Designing an antibody against a bacterial DUF4911 protein

The target is a DUF4911 domain-containing protein from bacteria, possibly a single domain of it: MLIAVITNRWRRSVIQCRTVSRYVRLDRKDISYVRYVFEGYDGVANVTTVDGLRAVVKVTAVPDFVDVVDGIIEALSREIRCELLS

We start from this antibody Fv, numbered sequentially along each chain: VH: QVQLQQSGAELVKPGASVKLSCKASGYTISKYYTNWVRQRPEQGLEWIGWILPAFDKTQYNEKFKGKATLTTDTSSSTAYMQLSRLTSEDSAVYFCARTRDPGALEYWGQGTLVTVSA VL: DIVMTQSPATLSVTPGDRVSLSCRASQSVDKLLHWYQQKSHESPRLLIKYASTLQSGIPSRFSGSGSGSDFTLSINSVEPEDVGVYYCQNSLELPFTFGAGTKLELK

In silico complex, binder last:
Amino acid sequence: MLIAVITNRWRRSVIQCRTVSRYVRLDRKDISYVRYVFEGYDGVANVTTVDGLRAVVKVTAVPDFVDVVDGIIEALSREIRCELLS
Amino acid sequence: QVQLQQSGAELVKPGASVKLSCKASGYTISKYYTNWVRQRPEQGLEWIGWILPAFDKTQYNEKFKGKATLTTDTSSSTAYMQLSRLTSEDSAVYFCARTRDPGALEYWGQGTLVTVSA
Amino acid sequence: DIVMTQSPATLSVTPGDRVSLSCRASQSVDKLLHWYQQKSHESPRLLIKYASTLQSGIPSRFSGSGSGSDFTLSINSVEPEDVGVYYCQNSLELPFTFGAGTKLELK
């Protein structure tokens, strides 16, 4: 989930929306399963396929949820091929 | 509108097997996790496992491997759990529960009492 | 297995009291911690997921806090209908595990 960006004003409080990404390599058959898993965690992360042939997906979250995303990736790595690249 | 209706109480002898059912309505059963949870008398809750038919995934608590077998009949919108080689330690209430979020059990059946008696 | 430790085991309260129930995990579960209420002869009901997200239909007097290994369920003004057993549950890793529960009862 991407939080909307609010414009920066030099004389006012700044509200910033940032995202953090993790890139993960899967088996191709598991791309839809991994998307399903992350989409089930309401409001935590968004999954985008960035290389369908090499089965690389991008998991995007706000900083507050990055530790949750890392935990989900670790849990997935115990049931499927799920290699954190960055 | 989401409902999980479980089968009625079971009274069985040690060594027998029982197959419990959990009929889903108001949603497509294959697209959600169906979890099973045991509650023994005066004890807490124990997670048994879940099944996710759309992706052909099943996970078991290691403690229940060989004891419990999870299946789904999508055409009847019913999840099943077979418990085998029953002993008195298997006497409990067994719940099914649906979730979209793995492990956050949002909708529960009413439970099925299984009594294993010599 | 991640062990979830709940305290106190029993909490006797008067309607209107503000109460806090504790749940501690044997290792970090991040925010993947859920709270359930089970009234006598009923199925558990999900109250809070992800440590602090109140579920639809749950009264706003319930709230959750914590992250990592220490979590709290708070009821800011207990009502008689809140009697029951409260369970916390880890969903970070398999097997999913529950605490032993805190029984909330009226004095």

Every structure here is a prediction, and every effect comes from comparing modelled interfaces rather than from measurement.

Step 1. We begin with heavy-chain Y33I and light-chain L32I, and predicted affinity falls sharply. In the starting design, our incumbent, heavy-chain Y33 in CDR-H1 rests against target Y36, while light-chain L32 in CDR-L1 lies against target Y41 and V68. Isoleucine is still hydrophobic, but it branches close to the backbone and may fit neither space. The variant cannot be placed reliably, so we have no new contacts to inspect and cannot divide the blame.

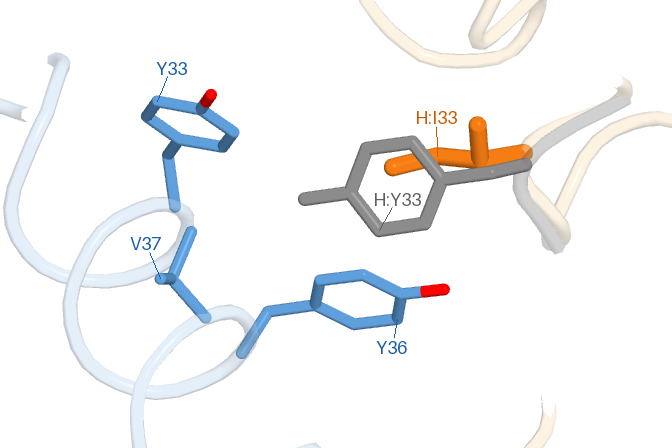
Heavy-chain Y33I is laid onto the earlier pose near target Y33, Y36 and V37, with the old side chain gray, the new one orange and the target blue. Only one of the repeated predictions is pictured each time, with dashes for its possible hydrogen bonds; the description keeps to bonds found in a majority of the models.

Step 2. With heavy-chain F55Q/R100M and light-chain L32I, the predicted effect is strongly negative. Heavy-chain F55 in CDR-H2 normally covers target S32, Y33 and Y36. Heavy-chain R100 in CDR-H3 lies along target Y36 and G40 and hydrogen-bonds to the Y36 backbone. Glutamine gives up the ring and methionine the hydrogen-bonding group. Either loss could matter, as could the light-chain swap, but no dependable complex emerges.

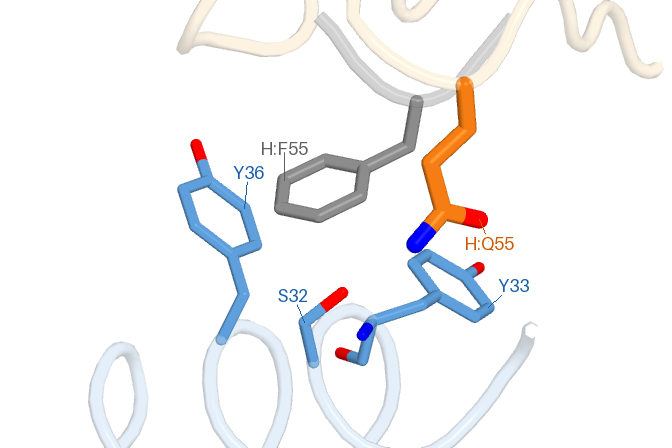
Heavy-chain F55Q is overlaid on the earlier pose beside target S32, Y33 and Y36.

Step 3. Now a single swap, heavy-chain P102N, and computed binding goes down. The proline in CDR-H3 touches target Y41, and so does the asparagine, so the contacts don't explain the drop. Perhaps proline holds the loop in a useful shape, or its nonpolar ring suits this surface better than an amide.

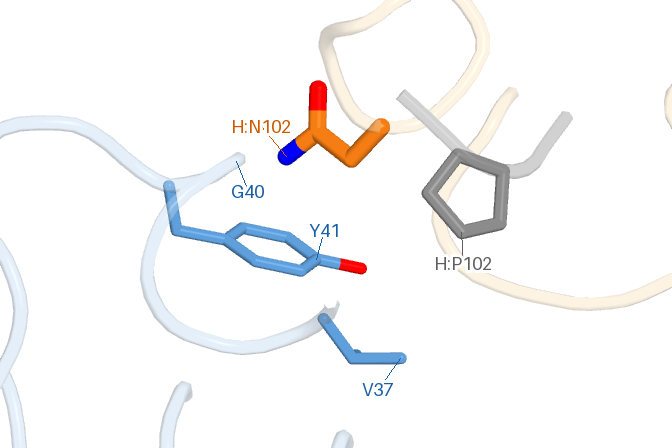
Heavy-chain P102N is shown with target V37, G40 and Y41.

Step 4. Next come heavy-chain F55W and light-chain S91A, and predicted affinity decreases steeply. Tryptophan stays aromatic but may be too bulky where phenylalanine meets target S32, Y33 and Y36. Light-chain S91 in CDR-L3 only grazes target Y41, though its hydroxyl could support the antibody's own structure. With the binding mode now uncertain, both ideas remain guesses.

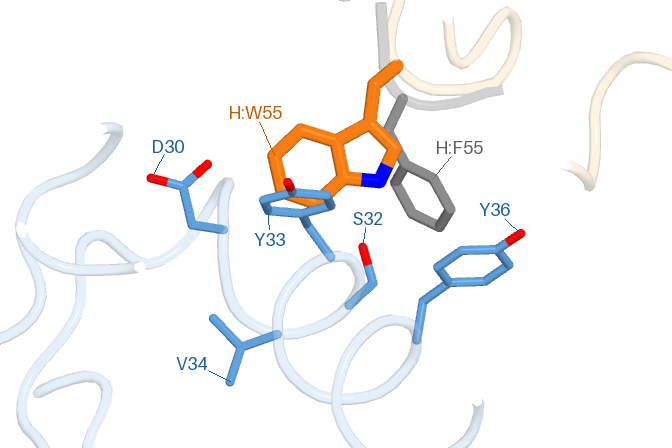
Heavy-chain F55W is placed on the earlier pose among target D30, S32, Y33, V34 and Y36.

Step 5. For heavy-chain Y33H/T99V/D101N, computed binding goes far down. Histidine offers a smaller, more polar ring where heavy-chain Y33 met target Y36. In CDR-H3, D101 sat against target G40 and Y41 and now loses its charge, while T99 had no lasting contact with the target. The variant finds no convincing position, and we cannot single out a cause.

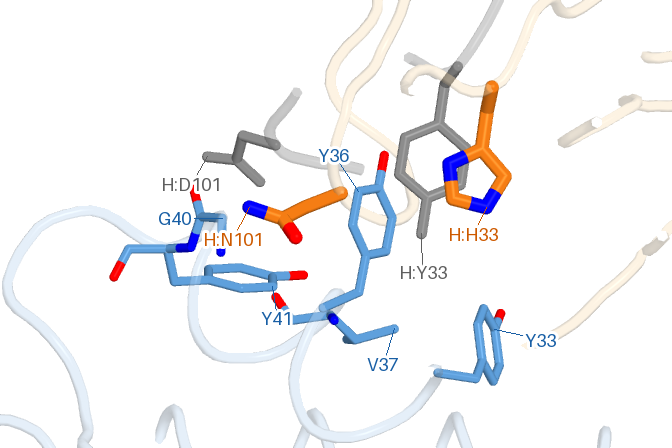
Heavy-chain D101N and Y33H appear with target Y33, Y36, V37, G40 and Y41.

Step 6. Combining heavy-chain Y33I/F55R with light-chain S91A has a large negative predicted effect. Both heavy-chain rings that leaned on target Y36 are gone, one replaced by a flexible, charged chain. That plausibly strips the target's tyrosines of their cover, although the complex is too uncertain to show it and the light-chain swap may contribute.

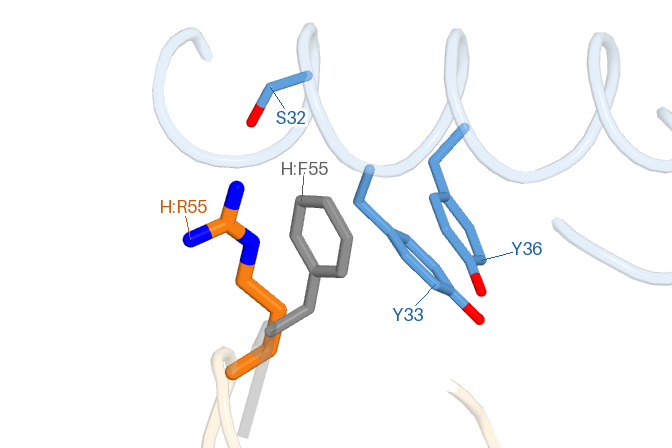
Heavy-chain F55R is superimposed on the earlier pose next to target S32, Y33 and Y36.

Step 7. We try heavy-chain K57P and light-chain L32F, and predicted affinity falls a long way. Heavy-chain K57 in CDR-H2 forms a salt bridge with target D30 and lies against target Y33. Proline has neither the charge nor the reach for that, and it constrains the backbone. Phenylalanine, meanwhile, could crowd the leucine's place by target Y41 and V68. No trustworthy model decides between them.

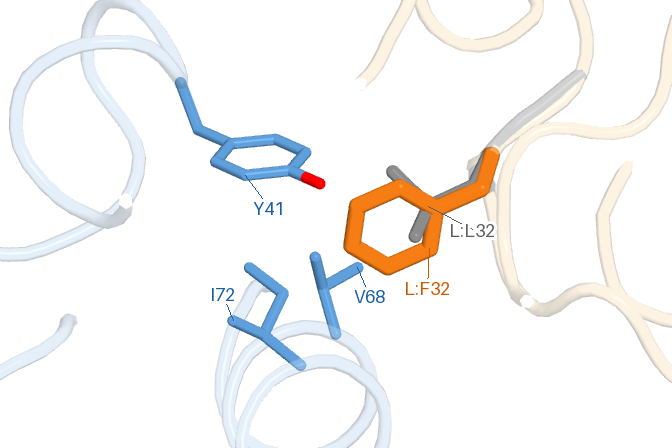
Light-chain L32F is set onto the earlier pose with target Y41, V68 and I72.

Step 8. With heavy-chain K57Y and light-chain E93D, predicted affinity decreases greatly. Tyrosine cannot keep the lysine's salt bridge to target D30. In CDR-L3, light-chain E93 pairs with target R78, and aspartate keeps the charge on a shorter arm. Both ion pairs are at risk, but the variant's placement is unresolved, so neither is shown to be essential.

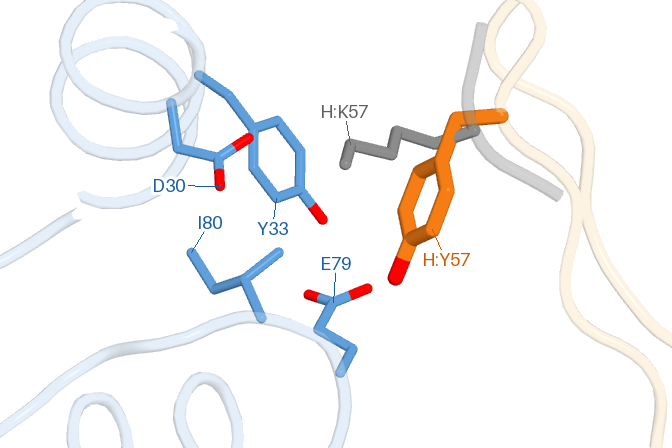
Heavy-chain K57Y is laid over the earlier pose near target D30, Y33, E79 and I80.

Step 9. Heavy-chain R100I with light-chain L32I sends computed binding sharply down, leaving no credible arrangement. An isoleucine side chain cannot donate a hydrogen bond to the backbone of target Y36, as arginine can. It is tempting to blame light-chain L32I, which has appeared before, but it has always had company.

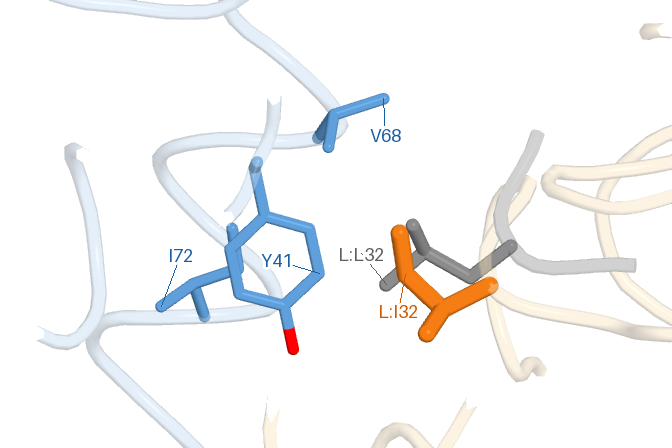
Light-chain L32I is shown beside target Y41, V68 and I72.

Step 10. Take heavy-chain Y32T with light-chain Y50E/L92K: the predicted effect is heavily negative. Heavy-chain Y32 in CDR-H1 only brushes target Y36. Light-chain Y50 in CDR-L2 leans on target Y41 and hydrogen-bonds to the backbone of target D42, while light-chain L92 in CDR-L3 covers target G71. Putting charges on these packing surfaces may be costly, especially a glutamate near an aspartate, but we get no reliable structure to check.

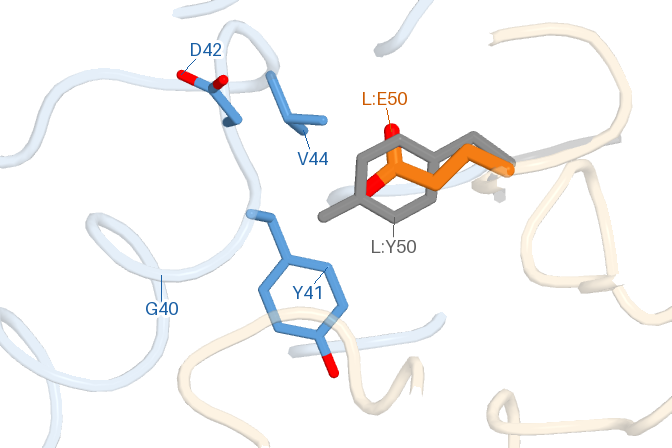
Light-chain Y50E is overlaid on the earlier pose with target G40, Y41, D42 and V44.

Step 11. With heavy-chain K31E/D101M and light-chain E93V, predicted affinity rises. Heavy-chain position 31 in CDR-H1 keeps its hydrogen bond to target Y36 despite the charge reversal, because that bond uses the backbone. Heavy-chain M101 stays against target Y41, though it no longer meets G40, and a nonpolar chain may suit that ring better than a carboxylate. Light-chain V93 gives up the salt bridge and only skims target R78, so that pairing is dispensable in this combination. No swap can take the credit alone, and all three carry forward in the new incumbent.

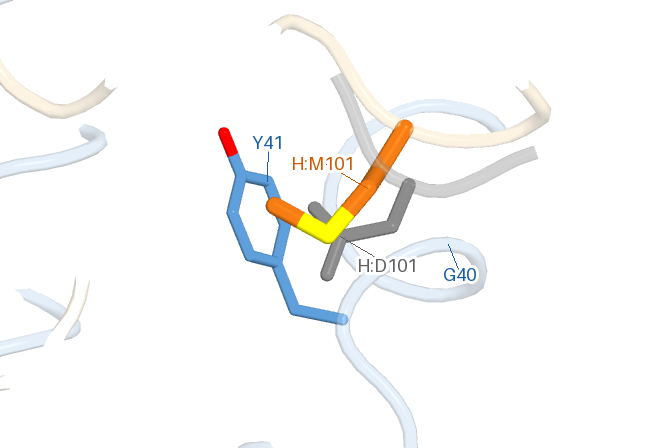
Heavy-chain D101M appears with target G40 and Y41.

Step 12. On that background, heavy-chain Y32K/F55K and light-chain L94E make predicted affinity fall drastically. Heavy-chain Y32 is marginal at the interface, and light-chain L94 in CDR-L3 has no regular target partner. Suspicion therefore falls on losing heavy-chain F55 from target S32, Y33 and Y36. Still, the variant has no well-defined fit, and the other new charges could disturb their own loops.

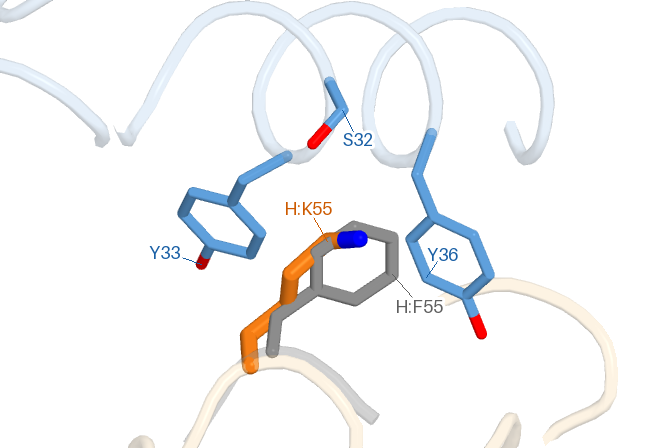
Heavy-chain F55K is placed on the earlier pose beside target S32, Y33 and Y36.

Step 13. Heavy-chain Y33L comes alone, and computed binding goes down. Leucine still reaches target Y36, but heavy-chain M101 loses its contact with target Y41. So hydrophobic contact alone appears insufficient here. The tyrosine's size and shape may also help position the neighbouring CDR-H3.

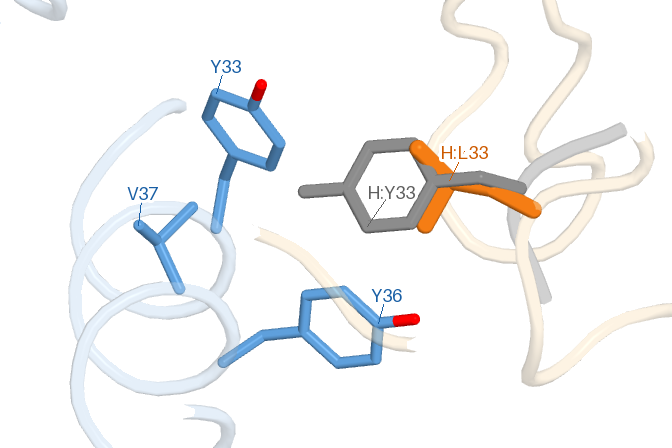
Heavy-chain Y33L is shown with target Y33, Y36 and V37.

Step 14. For heavy-chain A54S/T99N, the predicted effect is positive. Neither position, in CDR-H2 and CDR-H3 respectively, touches the target consistently before or after. Elsewhere, heavy-chain Q59 settles against target E79 and heavy-chain R100 slips off target G40. These changes don't clearly explain the gain, which may come indirectly from loop shape. Both swaps join the incumbent.

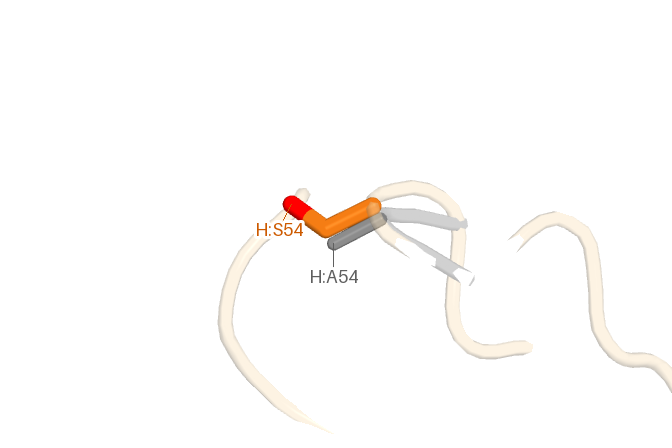
Heavy-chain A54S is shown with no target residue close enough to draw.

Step 15. We make light-chain D30R, and predicted affinity increases. The aspartate in CDR-L1 lay against target D67 and V68, its negative charge close to that of D67. Arginine instead lies along target D70 and G71 and forms a salt bridge with target E74. Exchanging repulsion for attraction on this acidic helix is a likely reason for the gain, but the whole antibody also shifts. Heavy-chain K57 leaves target D30 and the like-charged K29 to pair with target E79, where heavy-chain Q59 loses its packing. Heavy-chain Y33 gains a hydrogen bond to target Y33, and heavy-chain R100 returns to target G40. We keep this swap.

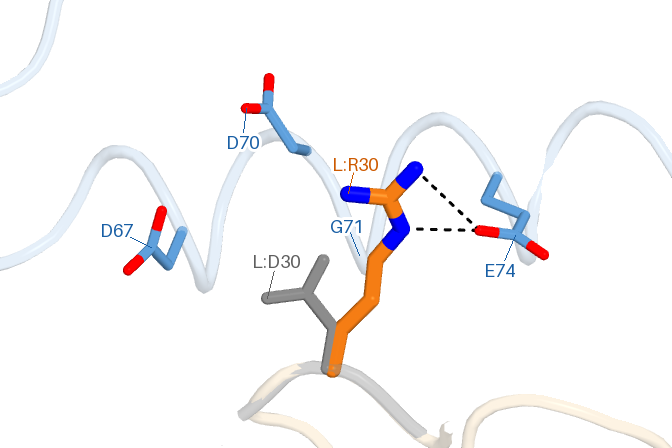
Light-chain D30R is shown with target D67, D70, G71 and E74, the old binder laid onto the new pose.

That incumbent is the best design overall, with a confidently modelled interface and predicted binding far stronger than at the start. It carries heavy-chain K31E/A54S/T99N/D101M and light-chain D30R/E93V: VH: QVQLQQSGAELVKPGASVKLSCKASGYTISEYYTNWVRQRPEQGLEWIGWILPSFDKTQYNEKFKGKATLTTDTSSSTAYMQLSRLTSEDSAVYFCARNRMPGALEYWGQGTLVTVSA VL: DIVMTQSPATLSVTPGDRVSLSCRASQSVRKLLHWYQQKSHESPRLLIKYASTLQSGIPSRFSGSGSGSDFTLSINSVEPEDVGVYYCQNSLVLPFTFGAGTKLELK

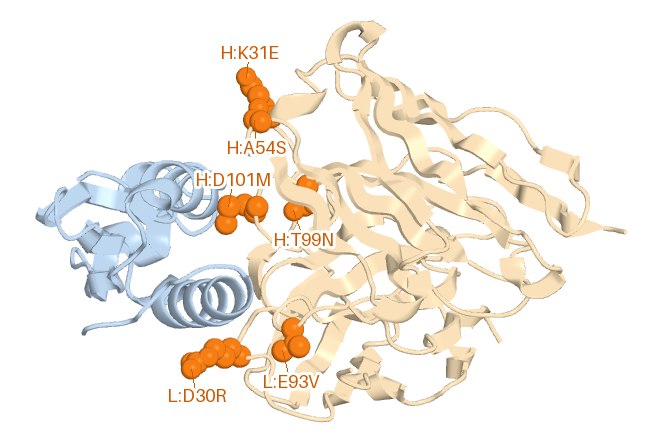
The final complex shows the target in pale blue, the binder in pale orange and the side chains changed from the start as orange spheres.

So what does this target want? On the helix bearing target Y33 and Y36, the predictions favor aromatic and hydrophobic cover from heavy-chain Y33, L52 and F55, with hydrogen bonds from heavy-chain R100 and the backbone of heavy-chain E31. Around target G40 and Y41 they accommodate heavy-chain M101, with light-chain K49 also against Y41. They prefer proline to asparagine at heavy-chain 102, which ends up against target V37 and I72.

On the helix from target D67 to E79, they favor positive charges facing the acids: light-chain R30 at E74 and heavy-chain K57 at E79, where heavy-chain W50 also rests. Light-chain L32 and L92 supply nonpolar cover around target G71, and light-chain K31 and Y50 lie against target V68. Target R78 can make do with light-chain V93 in place of a salt bridge.

The predictions argue against an acid at light-chain 30 and against trading heavy-chain Y33 for leucine. They also suggest caution at heavy-chain F55, K57 and R100 and light-chain L32, Y50 and L92. Every variant that changed one of these fared much worse, though always with other swaps alongside.